# Designing a minibinder against a hemerythrin domain-containing protein

The starting design is a 78-residue minibinder that rests its first and third helices against a helical face of the target, a hemerythrin domain-containing protein from Streptosporangiales (possibly one domain of it). All structures and binding effects here are inferred by computation, not observed.

Target sequence: MHLRLREELAALREDVDTHLDGGPRRPRDLRTHCLAFCSALQRHHTGEDGGAFPALAEQFPGLRPVLDELRRDHVLVEDSLRRLQALLDDLDEKADATEVRTELDSLAALMETHFVYEEKRIVAALNGLKVPGWDRTRPDFLRIG

Starting binder: SLSRLLDTLTIAFEVVMEAADRMPPDEIIELIEALLDLLPRESERIAGEPGGERVQEVIRYMARRLRDELDEVRERHQ

The predicted pose of the binder on its target:
């Protein structure tokens, strides 16, 4: 899951760069692309907050502090998504191209920092616990590809 | 640019987090501390730039996660 989201964000950043360099060729496509990415990231967090993290916390109570921190990170990401969506609603009229680029780049850094921390803490904790069947039931967000 | 700064700091964060369990603890502590010293300086340098406040928020978040990792490394090696 994280690999796909990373790839989708990289494609979105490239699309934004092309739009800002080339002007009006793809305004509606850019907005559609951003909204699709925001939806995908929101679905990922909803699955973690409402499903995967509660299940991990129940099976591995020692992870609760880490999972609580990760859920708080999702709030920061959600705030960034809302800001980006608001800017894109005004793209044709009021949006500053620099402001759009800065918010997207900030989202990218925020998301990658969060993904790296999440992957490290959850995988390390599970490996340290030597859980039977861990290799067969590895959570989807830990898969690459 | 702010974009280049964010990309550079993100790469630095990734490198540190990947290296944390592979390097001697005194070396990784020094690396994390060096990065934690750099982040406020970069945050101050970009103050007042358009979008700088937003980037400062991201830098504070990165610093928080680096400090958390620093605490983890110190606890493992006491």

On helix 1, binder L6, F13 and M17 cover a strip running from target A109 through V116 to Y117. On helix 3, binder Y61 lies against target L76 and L110, while binder R54 and R65 form salt bridges with target E103 and D73, respectively. Each candidate mutates the incumbent, the best binder so far, and is compared with it.

## Candidate 1: R54→T and M62→A

What happens when two long side chains on helix 3 are shortened together?

Result: The pair is predicted to destabilize the complex greatly, and the incumbent stays. Binder R54 had a salt bridge to target E103 and a hydrogen bond to S80, while binder M62 rested on target T113. The candidate cannot be placed reliably on the target, so its contacts are unknown, and neither mutation can be singled out.

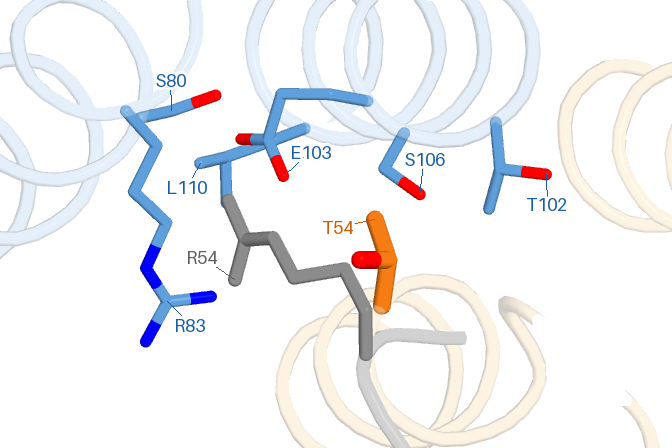
R54→T overlaid on the earlier design's pose near target S80, R83 and E103, with the old side chain gray, the new one orange and target residues blue. The close-ups each come from a single predicted structure, whose polar contacts are dashed; the description keeps to bonds found in a majority of the models.

## Candidate 2: R54→K

Can lysine stand in for this helix 3 arginine?

Result: The swap is expected to hurt and is dropped. Lysine keeps the salt bridge to target E103 and remains near the positive R83, but loses the hydrogen bond to S80 and the packing against R83 and S106. Charge alone seems insufficient: arginine's broad, flat tip can engage several neighbors at once.

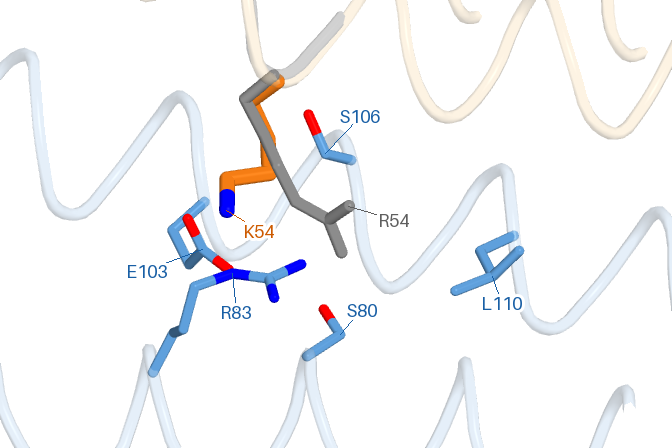
R54→K beside target S80, R83, E103 and S106.

## Candidate 3: M23→G

Does it matter if a loop methionine becomes glycine?

Result: This mutation is computed to be favorable, giving a new incumbent. Neither residue makes lasting contact with the target. Elsewhere, binder V58 picks up target L110 and binder L6 leaves target A109. Glycine might ease the loop's turn, but the contacts do not explain the gain.

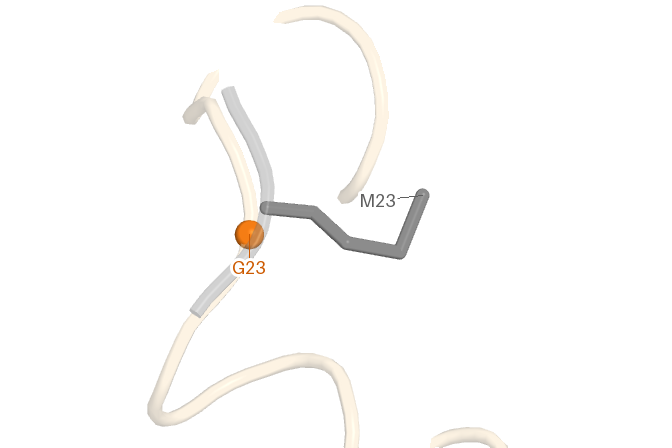
M23→G, with no target residue near enough to draw.

## Candidate 4: M17→V

How does a short, branched side chain fare at this helix 1 position?

Result: Valine is predicted to destabilize the complex, so methionine stays. Both touch target V116 and K120, but only methionine reaches Y117. Binder Y61 gains a hydrogen bond to the backbone of target H114, which apparently cannot make up for the shorter reach.

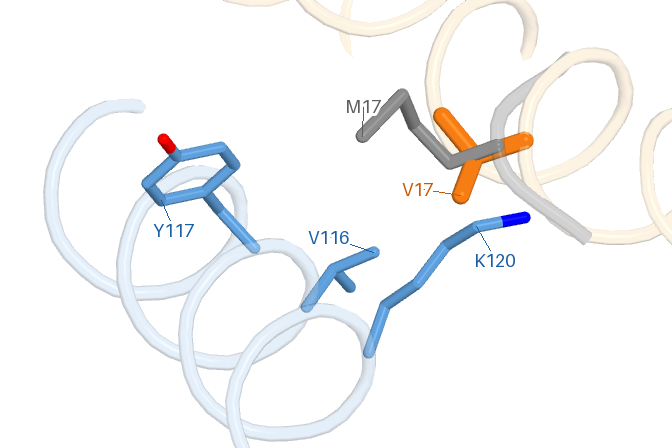
M17→V beside target V116, Y117 and K120.

## Candidate 5: S3→R

What does a long, positive side chain do near the start of helix 1?

Result: Arginine is expected to help and joins the incumbent. Serine offered a hydrogen bond to target D105. Arginine forms salt bridges with both target D17 and D105 and leans on R101, while binder L6 and V58 gain contact with target A109. Pairing with two acids probably outweighs repulsion from the nearby target R13 and R101.

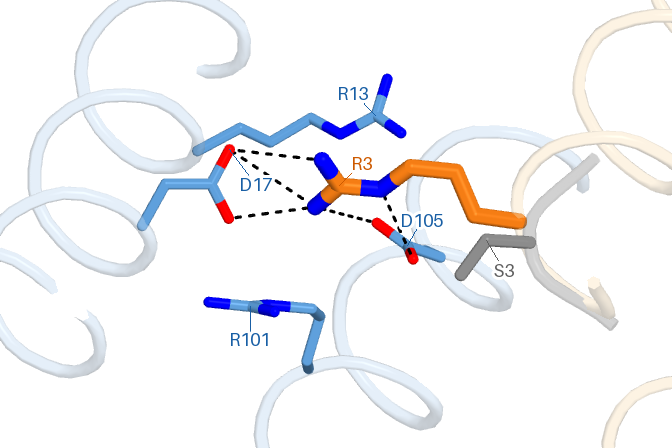
S3→R among target R13, D17, R101 and D105.

## Candidate 6: V55→Y

What follows from putting an aromatic ring at this helix 3 position?

Result: The mutation is computed to be unfavorable and is set aside. Valine only grazed target S106. Tyrosine lies against target T102, D105 and S106 and hydrogen-bonds to D105, but binder L6 loses its contact with that aspartate. The ring may crowd an area that helix 1 already serves; more contacts need not mean a better design.

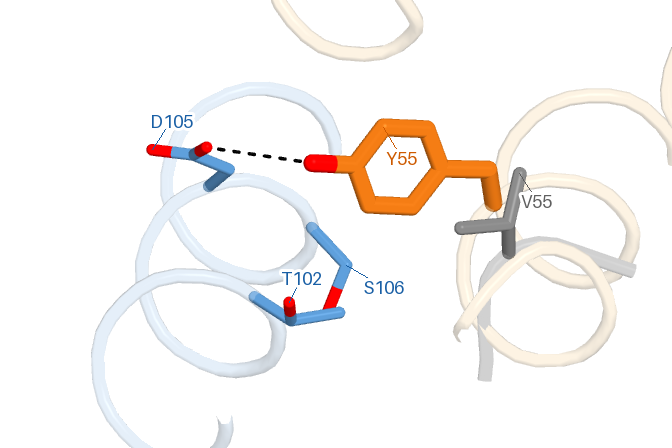
V55→Y beside target T102, D105 and S106.

## Candidate 7: R3→S and G52→A

What if position 3 returns to serine while a helix 3 glycine becomes alanine?

Result: The combination is expected to hurt badly, leaving the incumbent in place. Serine trades the salt bridges with target D17 and D105 for a hydrogen bond to D105, undoing candidate 5. Position 52 has no persistent target contact either way. Alanine may add a cost within the binder's fold, but it is never tested alone.

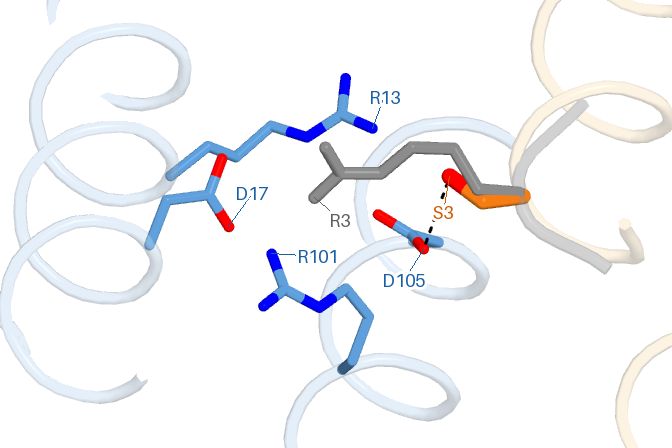
R3→S among target R13, D17, R101 and D105.

## Candidate 8: R54→N

Would a neutral, polar side chain serve at position 54?

Result: Asparagine is predicted to destabilize the complex, and arginine remains. In the incumbent, arginine lies against target R83 and E103; asparagine retains only a hydrogen bond to E103. Escaping the like charge of R83 seems not to repay the lost reach and packing.

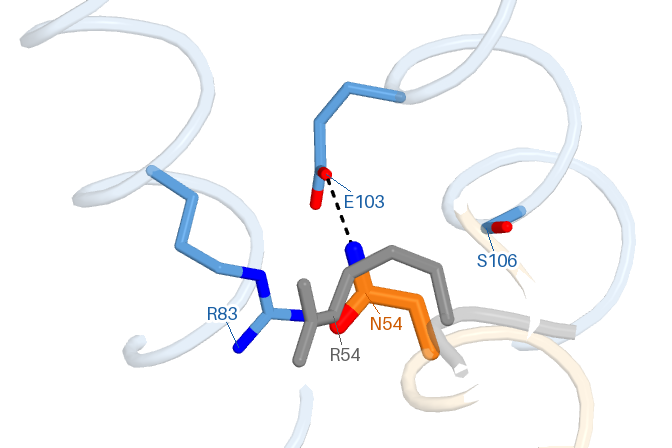
R54→N near target R83, E103 and S106.

## Candidate 9: D68→I

How does a hydrophobic residue compare with an acid late in helix 3?

Result: The mutation is computed to be roughly neutral and is not adopted. Isoleucine keeps aspartate's contact with target Y117 and adds target E69. Elsewhere, binder M17 gains target Y117, but binder E57 loses its salt bridge to target R83. These and other shifts may simply cancel.

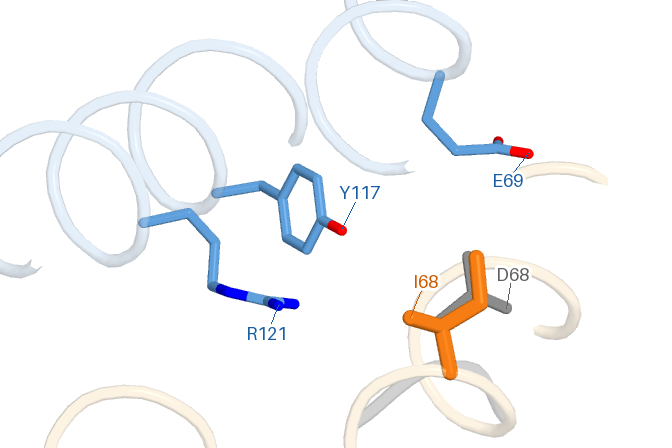
D68→I near target E69, Y117 and R121.

## Candidate 10: L2→I and T10→V

What comes of two conservative substitutions on helix 1?

Result: Together they are predicted to stabilize the complex, and both enter the incumbent. Position 2 only brushes target T102, before and after. Valine replaces threonine's hydroxyl with a methyl, keeping contact with target E112 and adding A109. Binder F13 and M17 gain target Y117, although binder D7 loses its salt bridge to target R13. Closer nonpolar packing is a plausible explanation, but neither mutation is isolated.

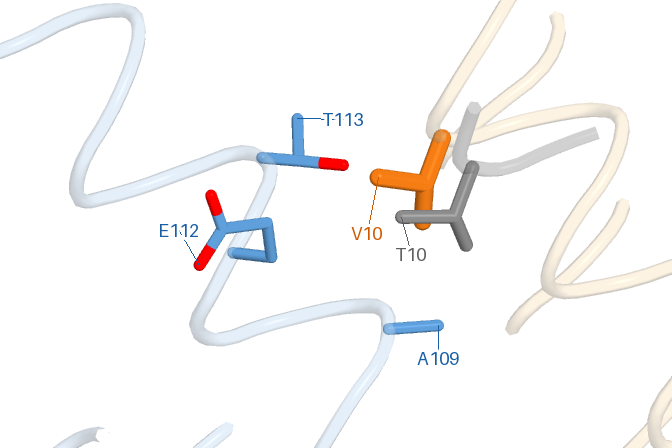
T10→V beside target A109, E112 and T113.

## Candidate 11: Y61→I

Can an aliphatic side chain replace the tyrosine in the middle of helix 3?

Result: Isoleucine is expected to hurt and is discarded. Tyrosine spans target R72, D73, L76 and L110 and hydrogen-bonds to both the side chain and backbone of D73. Isoleucine touches only L76. This partly nonpolar, partly acidic site appears to suit a large ring with a polar tip.

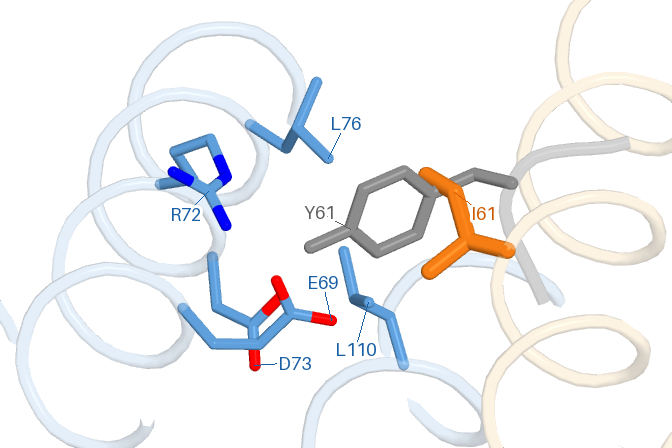
Y61→I among target R72, D73, L76 and L110.

## Candidate 12: R54→A and Y61→I

Does the picture change when alanine at position 54 accompanies that isoleucine?

Result: This pair is computed to be unfavorable, so the incumbent stands. Alanine scarcely reaches target R83 and E103, giving up arginine's salt bridge to E103 and its hydrogen bonds to target S80 and the L76 backbone. Isoleucine again meets only target L76. Since Y61→I is already expected to hurt alone, alanine's share is unclear.

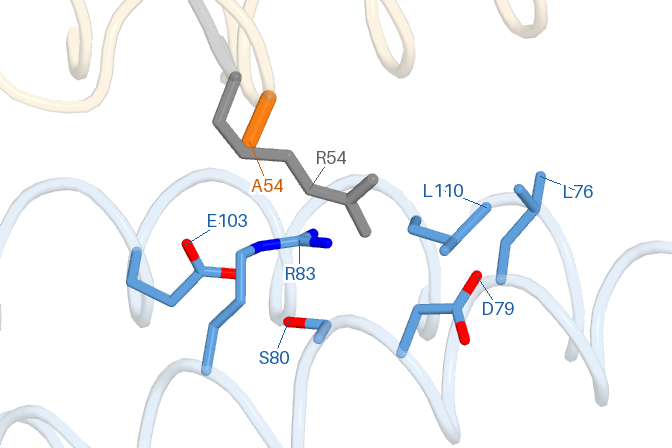
R54→A near target L76, S80, R83 and E103.

## Candidate 13: E14→D and A20→S

What is the effect of a shorter acid and an added hydroxyl on helix 1?

Result: The pair is expected to make little difference and is not kept. Aspartate loses glutamate's contact with target V116 and still sits near the negative E112. Serine, like alanine, only skims target K120. Neither mutation removes a repulsion or creates a new bond, which may explain the tie.

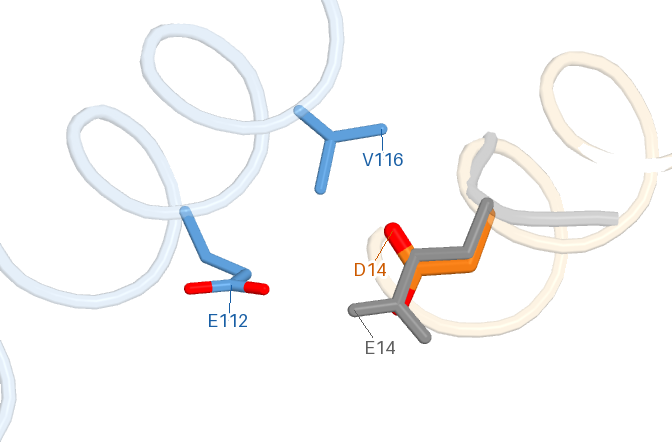
E14→D beside target E112 and V116.

## Candidate 14: R65→M

What if this helix 3 residue stays long but loses its charge?

Result: Methionine is predicted to destabilize the complex, so arginine is retained. Both rest on target Y117, but methionine cannot form arginine's salt bridges with target E69 and D73. Binder F13 and M17 also lose Y117. Despite some gains elsewhere, this acidic patch seems to call for a positive partner.

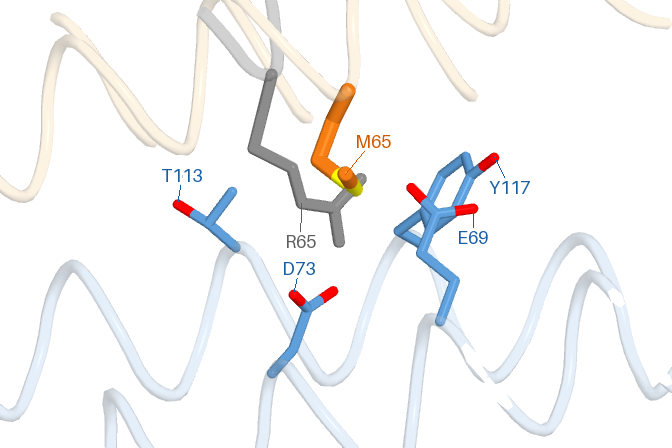
R65→M near target E69, D73 and Y117.

## Candidate 15: E69→Y

How does tyrosine compare with the binder's glutamate toward the end of helix 3?

Result: The mutation is computed to be about neutral, and the incumbent is unchanged. Glutamate touches target Y117 and forms a salt bridge with R121; tyrosine instead lies along target K120 and R121. Packing against these long side chains may roughly replace the charge pairing.

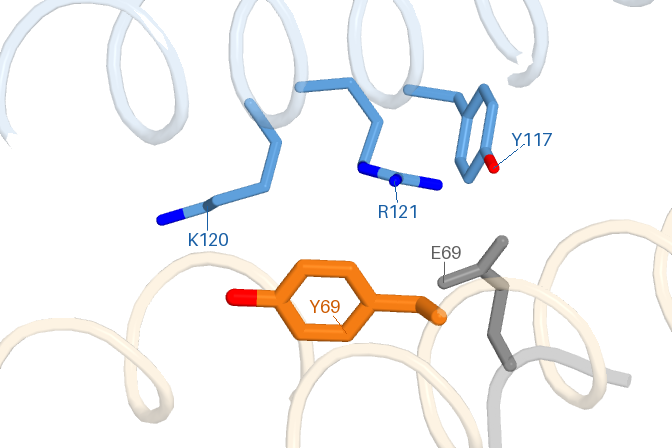
Binder E69→Y beside target Y117, K120 and R121.

## Candidate 16: M17→F

How does a larger, aromatic residue fare at position 17?

Result: Phenylalanine is expected to hurt and is not carried forward. It keeps contact with target V116, Y117 and K120 but misses R121. Binder F13 and E69 lose target Y117, and binder E14 loses target V116. Taken with valine, this suggests that the site prefers a long, flexible chain that fits without displacing its neighbors.

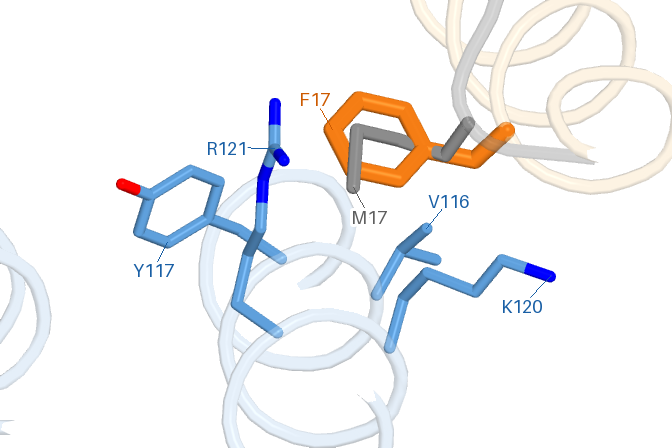
M17→F among target V116, Y117, K120 and R121.

## What this target wants

The best design overall is candidate 10, carrying L2→I, S3→R, T10→V and M23→G. It is predicted to form a much more stable complex than the starting design, and its interface is modelled with confidence.

Final binder: SIRRLLDTLVIAFEVVMEAADRGPPDEIIELIEALLDLLPRESERIAGEPGGERVQEVIRYMARRLRDELDEVRERHQ

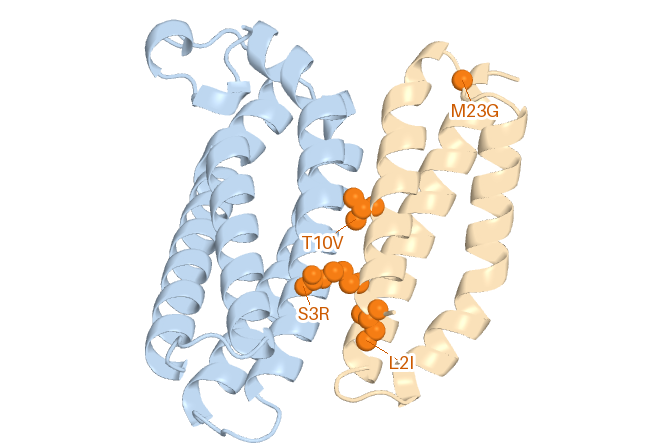
The final complex, with the target pale blue, the binder pale orange and side chains that differ from the start as orange spheres.

The predictions favor a nonpolar strip flanked by arginines that reach the target's acids. On helix 1, binder L6, V10, F13 and a flexible M17 cover the surface from target A109 to Y117. On helix 3, binder Y61 supplies a ring for target L76 and L110 and a hydroxyl for D73. Arginine is favored at binder position 3 for target D17 and D105, at 54 for target E103 and S80, and at 65 for target E69 and D73.

Away from the interface, the predictions favor glycine over methionine at binder position 23, and they tolerate the substitutions tried at 14, 20, 68 and 69. They argue against replacing those arginines, even with lysine at 54, and against isoleucine at 61, valine or phenylalanine at 17, and a bulky tyrosine at 55.